# Shaping a minibinder for the resolvase RuvX

A tryptophan presents the largest side chain at this site on RuvX, a Holliday junction resolvase from Cyanophyceae. It belongs to a stretch rich in nonpolar residues, which shares the site with the start of a helix and a small polar loop. The binder is a helical miniprotein of 90 residues. All structures and binding outcomes described here come from computation, and none has been measured.

Target sequence, possibly one domain of the protein: MTVVVKSKLASSSEAPDSDPVIVVGFDPGRDKCGLAVMDTDRKLYYHQVILADAVSTTLEEVNQAYDISVLVMGNQTTAQHWQAQVAAVLPSQVPIRQVDERFSTLEARDRYWQMYPPKGLMRWVPQSLRTIPRPLDDIAAIILIERYLTIRNP

Starting binder: NLIHDLKYMIPILTLQVMQRIPRLARRRQRHRQRWQQQQQQGQPTQQQQQQHEDEEAEDEEEELLIRRNIAGLHELTALYRALERAARAQ

Predicted structure:
């Protein structure tokens, strides 16, 4: 039986008007990096913590899956090194923009609990004292995209 | 039991927060000494100045987190004492 999958039919029936404007966020680190994909309406498509060794391969996959309009990254001391490495993978017409990343770790900690509300005993513990059981580099990348979008469209 | 859990959680969290204070102080001292040494060797490079600004921002962020943690400990302790008082009155 060759019944067409419902998701394929729904995809082909969507209006082919404007494609979303894709913004990639990149939070570099020594061992682990954060990667996020959003559009200018702040819809989140993808976020993942990746090994620093996997940045080039992962960005290549993202570039094949999305028509990237801009990549956003932080402006810390290592930014020049990472910007060169990222530029080598992306098409030359994709601009790379740096944004202020100060306090992005603190903001990512707060955002984690908005995305994953606490349960049980943790509901009674003030947010600043709650333990986060994973790296937050991907959420930091989301914060960088949002900062970029806020600057462009105040 | 919430009251029991809080009774034993609060000292543990307090110790964890209090340990961060001297660690931050030592980290700030190392950053300050490196910056002073770089200034004594002539004018700092753009890269050295950017590193200094990044380190100051990181230290400021950690200090803010510690202050929020301390405020959180006060809130949690007040909750525990209120629950304990209510349980004794019942």
């Amino acid at each position: 039986m060759t019944v067409v999958v419902k998701s394929k039919l729904a995809s082909s029936s969507e209006a082919p008007d404007s494609d979303p404007v894709i913004v990639v966020g990149f939070d570099p680190g020594r061992d682990k990096c954060g990667l996020a994909v959003m559009d200018t309406d702040r819809k989140l498509y993808y976020h993942q913590v990746i090994l620093a060794d996997a940045v080039s391969t992962t960005l290549e996959e993202v570039n094949q899956a999305y028509d990237i309009s801009v990549l956003v990254m932080g402006n810390q001391t290592t930014a020049q090194h990472w910007q060169a490495q990222v530029a080598a993978v992306l098409p030359s017409q994709v601009p790379i923009r740096q944004v202020d990343e100060r306090f992005s770790t603190l903001e990512a900690r707060d955002r984690y609990w908005q995305m994953y509300p606490p349960k049980g005993l943790m509901r009674w513990v003030p947010q600043s004292l709650r333990t986060i059981p994973r790296p937050l580099d991907d959420i930091a990348a989301i914060i960088l995209i949002e900062r970029y979008l806020t600057i462009r469209n105040p | 039991n919430l009251i029991h859990d809080l009774k034993y959680m609060i000292p543990i969290l307090t110790l964890q927060v209090m340990q961060r204070i001297p660690r931050l102080a030592r980290r700030r001292q190392r950053h300050r000494q490196r910056w002073q040494q770089q200034q004594q060797q002539g004018q700092p490079t753009q890269q050295q100045q950017q590193q200094h600004e990044d380190e100051e921002a990181e230290d400021e962020e950690e200090e803010l987190l510690i202050r929020r943690n301390i405020a959180g400990l006060h809130e949690l302790t007040a909750l525990y004492r209120a629950l304990e008082r209510a349980a004794r009155a019942q």

In the starting model, the binder's first helix lays L2 against the target's W124, and D5 and M9 against its L121. The second helix runs from the target's Q76 and T77, past R102 to L106, and on to P126, L129 and W124. Each step alters the best design so far and is compared with it.

## 1. M9S and L13R

The predicted effect of M9S with L13R on affinity is detrimental. Both positions lie on the binder's first helix. M9 rests on the target's L121 and V125, whereas the small, polar serine holds no lasting contact, and the binder's D5 also leaves L121. L13 only grazes the target's L129, while arginine forms a hydrogen bond to that residue's backbone.

The new bond probably cannot repay the lost nonpolar packing, although the two replacements are not tested separately. The starting design stays.

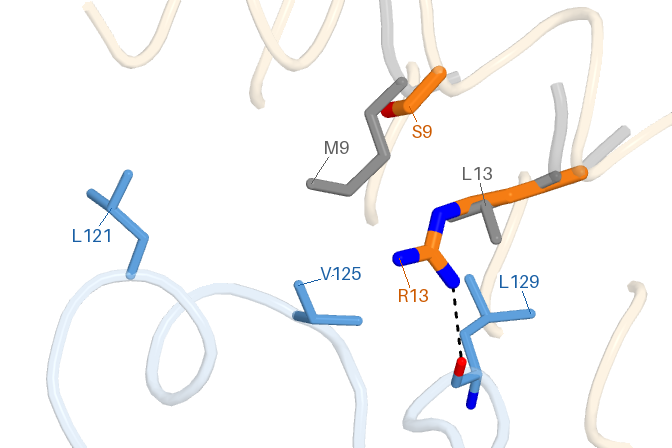
M9S and L13R near the target's L121, V125 and L129, with old side chains in gray, new ones in orange and target residues in blue. In every panel, a dashed line is a polar contact in that particular model; only those that persist from model to model count as bonds in the text.

## 2. A57L

The A57L variant is predicted to bind about as well as the starting design. Alanine, on the second helix, already touches the target's R102, and leucine reaches no additional partner. Elsewhere, the binder's E61 loses its hydrogen bond to the target's T105 backbone, and its R68 slips off the target's L106. The extra bulk brings no evident benefit, and alanine is retained.

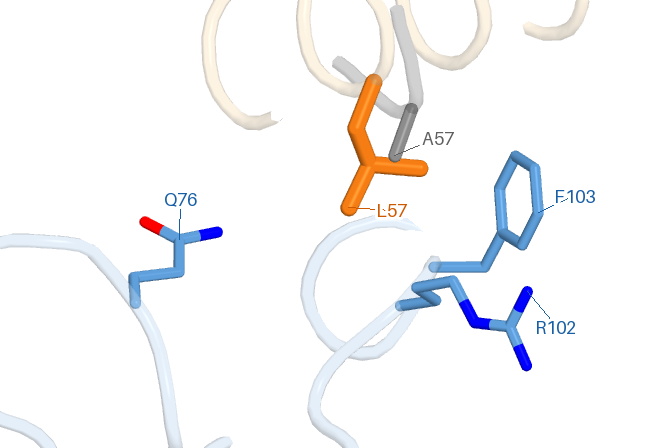
A57L beside the target's Q76, R102 and F103.

## 3. L76H

When L76H is modeled, the stability of the complex is essentially unaffected. Leucine and histidine both lie against the target's P126. A proline ring can pair with an aliphatic chain or an aromatic face, which may explain the tolerance. The replacement is not carried forward.

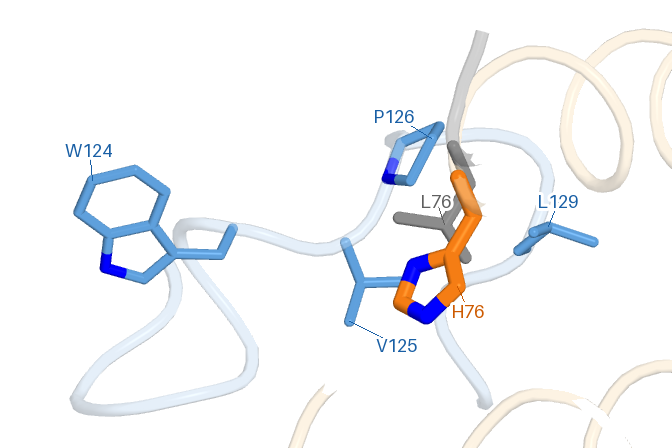
L76H with the target's W124, V125, P126 and L129.

## 4. L65F

The computed effect of L65F on affinity is beneficial. Leucine at this second-helix position contacts the target's L106, and phenylalanine keeps that contact while extending to R109. The binder's L13 also settles onto the target's L129, while its E60 loses contact with the target's F103.

A broad aromatic ring plausibly covers more of the surface offered by a leucine and the long side chain of an arginine. L65F joins the best design so far.

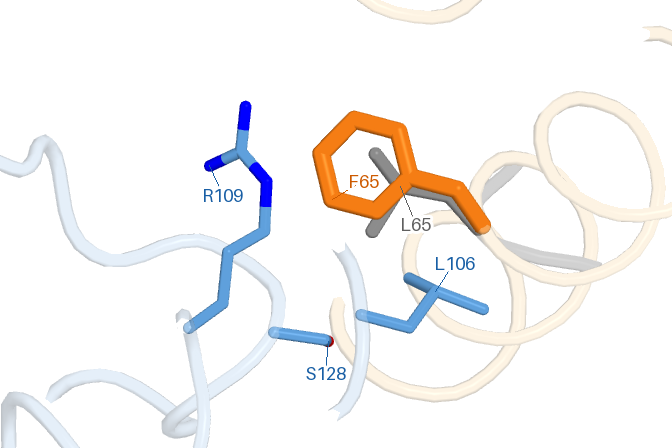
L65F facing the target's L106, R109 and S128.

## 5. H74A and R88A

For the variant with H74A and R88A, predicted binding is little different. Both residues belong to the second helix, and neither has a persistent partner on the target before or after replacement. Their side chains appear dispensable for recognition, but removing them gains nothing, so both remain.

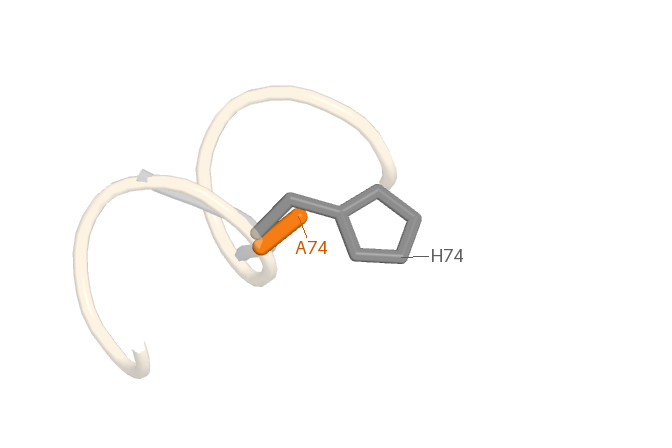
H74A, with no target residue close enough to be drawn.

## 6. R32Q and F65L

Modeling R32Q together with F65L destabilizes the complex. Position 32, on the first helix, stays clear of the target as either arginine or glutamine. At position 65, the restored leucine touches the target's L106 and R109, just as phenylalanine does, and the binder's E60 regains the target's F103.

The identity of the partners therefore does not explain the decline. Since this step reverses the favorable replacement of step 4, the smaller surface of leucine is a likely cause. F65 is kept and R32Q is left out.

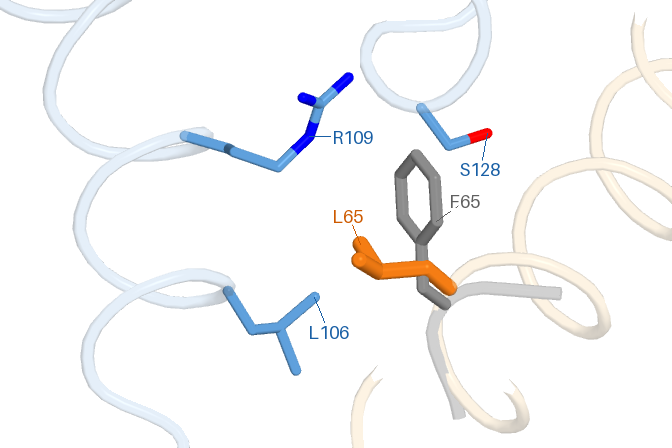
F65L next to the target's L106, R109 and S128.

## 7. E61I and N69L

The expected effect of E61I with N69L on affinity is severely detrimental. In the best design so far, E61 lies against the target's F103, T105 and L106 and hydrogen-bonds to the backbone of the last two. Farther along the second helix, N69 touches the target's L129. The variant cannot be placed reliably on the target, so its contacts are unknown.

T105 and L106 sit at the start of a helix, where backbone NH groups typically lack partners. A carboxylate can satisfy such groups and isoleucine cannot, though N69L may share responsibility. Both replacements are discarded.

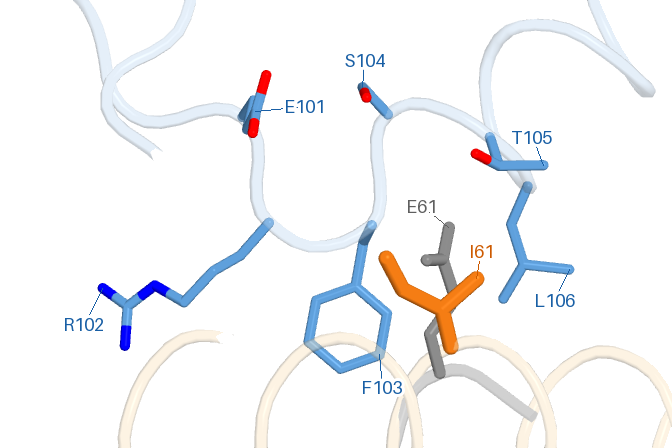
E61I near the target's F103, S104, T105 and L106, with the variant laid onto the earlier design's pose.

## 8. A57Y and E61M

The variant carrying A57Y and E61M is predicted to bind far worse. Tyrosine keeps alanine's contact with the target's R102 and adds a hydrogen bond to the F103 backbone. Methionine retains only F103, giving up both the packing and the hydrogen bonds at T105 and L106. The binder's L13 also parts from the target's L129.

Methionine has roughly the reach of glutamate without its carboxylate, which again suggests that the polar tip matters. The contribution of A57Y cannot be separated, and neither replacement is adopted.

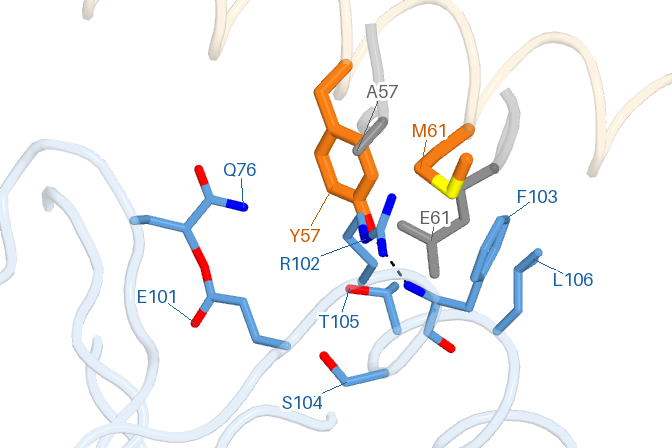
A57Y and E61M along the target's R102, F103, T105 and L106.

## 9. R32Q

When R32Q is modeled alone, the complex is about as stable as before. Neither side chain engages the target. This neutral result strengthens the inference that losing F65 causes the decline in step 6. Arginine stays at position 32.

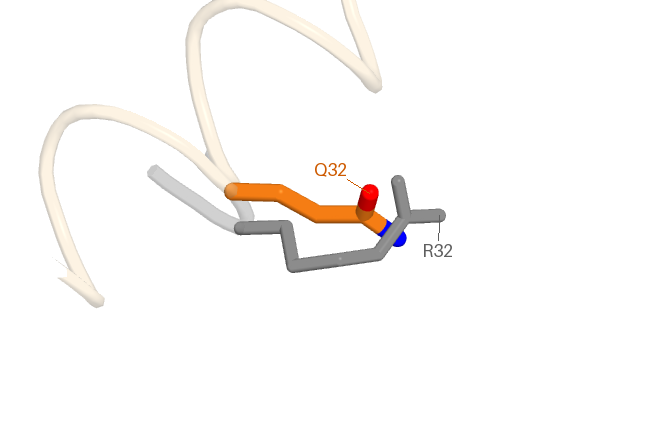
R32Q, with no target residue near enough to appear.

## 10. L2F and L64E

The predicted effect of L2F with L64E on affinity is unfavorable. At the beginning of the first helix, phenylalanine keeps leucine's contact with the target's W124 and adds L121. However, the binder's D5 loses L121, and its M9 loses both L121 and V125. On the second helix, glutamate touches the same target residues as L64, namely F103 and L106.

The larger ring may displace its neighbors, and a charge is probably ill suited to lying against two nonpolar side chains. Either could account for the result, and both leucines are retained.

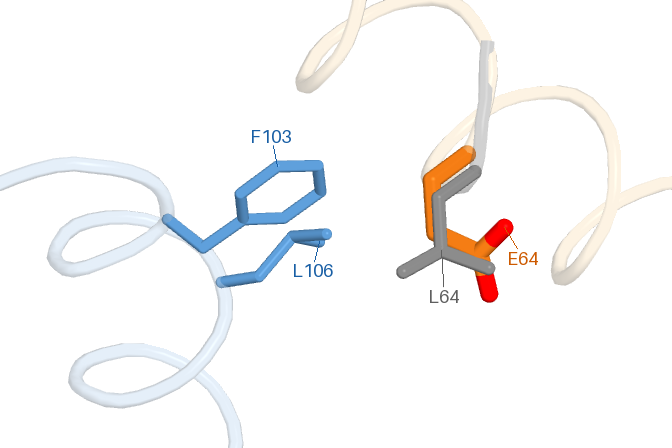
L64E against the target's F103 and L106.

## 11. Q50L and Q51N

With Q50L and Q51N, the interface is expected to bind much as it did. These second-helix positions border the target's polar loop. Q50 brushes N75 and T77, while leucine brushes only T77. Q51 also just reaches T77, and asparagine sits more firmly against it. Such peripheral adjustments seem to matter little, and both glutamines stay.

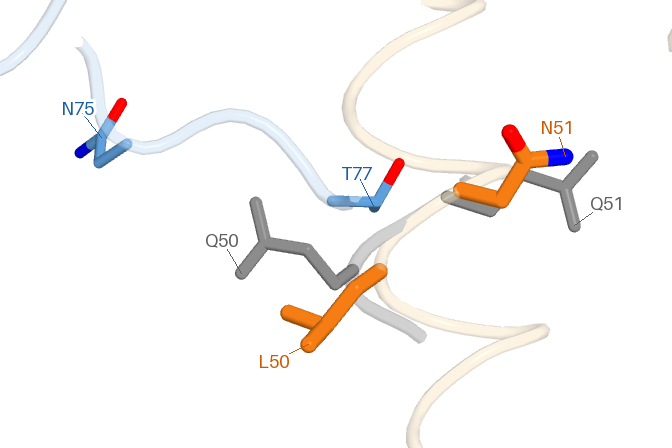
Q50L and Q51N beside the target's N75 and T77.

## 12. E61Y

When E61Y is modeled, the complex is greatly destabilized. Tyrosine still lies against the target's F103, T105 and L106, but makes neither of glutamate's hydrogen bonds to the backbone. The binder's L13 also leaves the target's L129, and its D54 loses a hydrogen bond to the target's T77 backbone.

This step isolates position 61. Because the packing partners survive, the likeliest explanation is the loss of the carboxylate and its bonds, for which a hydroxyl on a rigid ring is no substitute. E61 is retained.

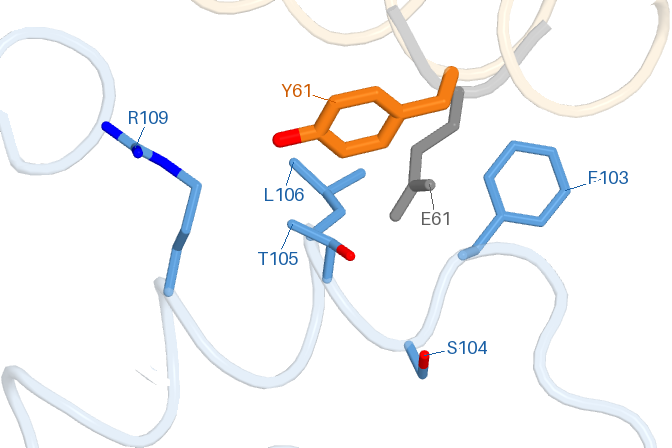
E61Y with the target's F103, S104, T105, L106 and R109.

## 13. R68Y and E75W

The computed effect of R68Y with E75W on affinity is strongly detrimental. R68 forms a salt bridge with the target's D110, and its backbone hydrogen-bonds to the target's S128. Tyrosine preserves the backbone bond but exchanges the salt bridge for packing on L106. Two turns along the helix, E75 scarcely reaches the target's P126, whereas tryptophan rests on it. The binder's F65 gains contact with S128.

Added packing thus accompanies a much poorer prediction. The lost positive charge or the awkward fit of two large rings might be responsible, but the contacts do not settle it. Neither replacement is kept.

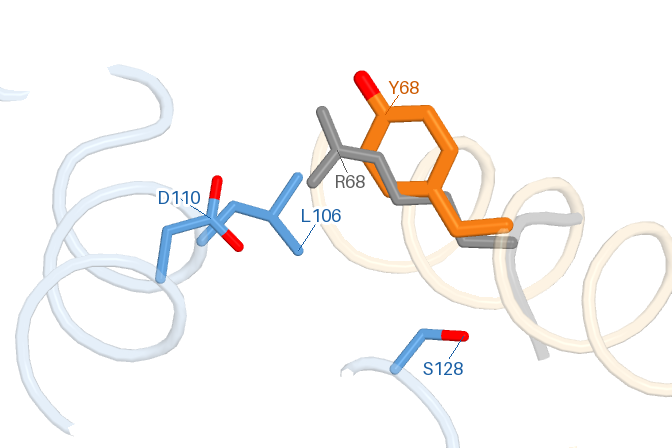
R68Y among the target's L106, D110 and S128.

## 14. E61F and L73Y

For the variant combining E61F and L73Y, predicted binding is much weaker. Before replacement, E61 bonds to the target's backbone at T105 and L106, and L73 touches its L129. Afterward, the model offers no trustworthy arrangement of the complex.

Phenylalanine cannot supply glutamate's hydrogen bonds, so the result is consistent with the earlier replacements at position 61. It says little about L73Y by itself. The best design so far is unchanged.

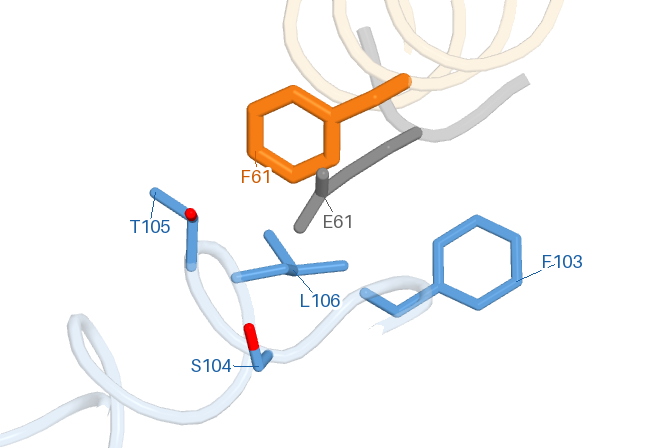
E61F near the target's F103, S104, T105 and L106.

## 15. R68K and N69Q

Modeling R68K together with N69Q stabilizes the complex. Lysine gives up the salt bridge with the target's D110, packs against L106 and preserves the backbone hydrogen bond to S128. Glutamine keeps asparagine's contact with the target's L129, adds packing on S128 and hydrogen-bonds to the S128 backbone. The binder's F65 also reaches S128.

Glutamine's extra methylene may bring its amide within bonding range, although the gain belongs to the pair. The D110 salt bridge is evidently dispensable in this setting, so its loss alone is unlikely to explain step 13. Both replacements are carried forward.

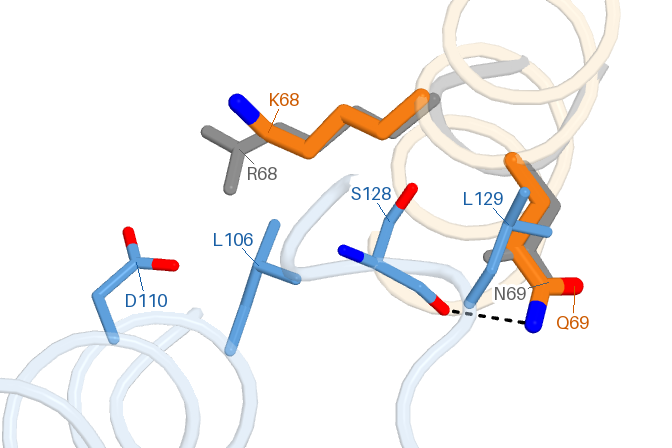
R68K and N69Q with the target's L106, D110, S128 and L129.

## The resulting design

The best design overall carries L65F, R68K and N69Q. It is predicted to bind far better than the starting design, and its interface is modeled with confidence.

Final sequence: NLIHDLKYMIPILTLQVMQRIPRLARRRQRHRQRWQQQQQQGQPTQQQQQQHEDEEAEDEEEELFIRKQIAGLHELTALYRALERAARAQ

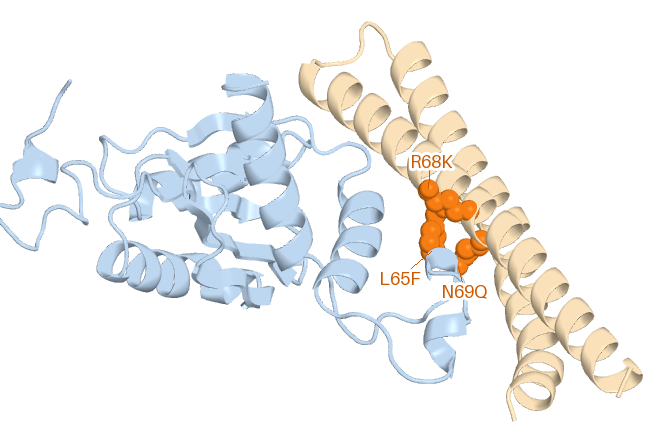
The whole final complex, with the target in pale blue, the binder in pale orange and the side chains that differ from the start as orange spheres.

## What this target asks of a binder

Most clearly, the predictions favor glutamate at binder position 61, bonded to the target's backbone at T105 and L106. Every variant with a nonpolar or aromatic residue there fares far worse. They also favor phenylalanine over leucine at 65, spanning the target's L106, R109 and S128, and the pairing of a flexible lysine at 68 with a glutamine at 69 that bonds to the S128 backbone.

Around this center, the favored design keeps nonpolar side chains on nonpolar partners. The binder's L2 and L79 meet W124, M9 meets L121, M122 and V125, L13 and L73 meet L129, and L64 meets F103 and L106. Its D54 supplies hydrogen bonds to the target's T77. Positions 32, 50, 51, 57, 74, 76 and 88 each tolerate a replacement without gain.

The combinations to avoid are polar residues at 9 and 13, a ring at 2 with a charge at 64, and large aromatics at 68 and 75. Above all, the predictions argue against trading the hydrogen bonds at the start of the target's helix for nonpolar contact.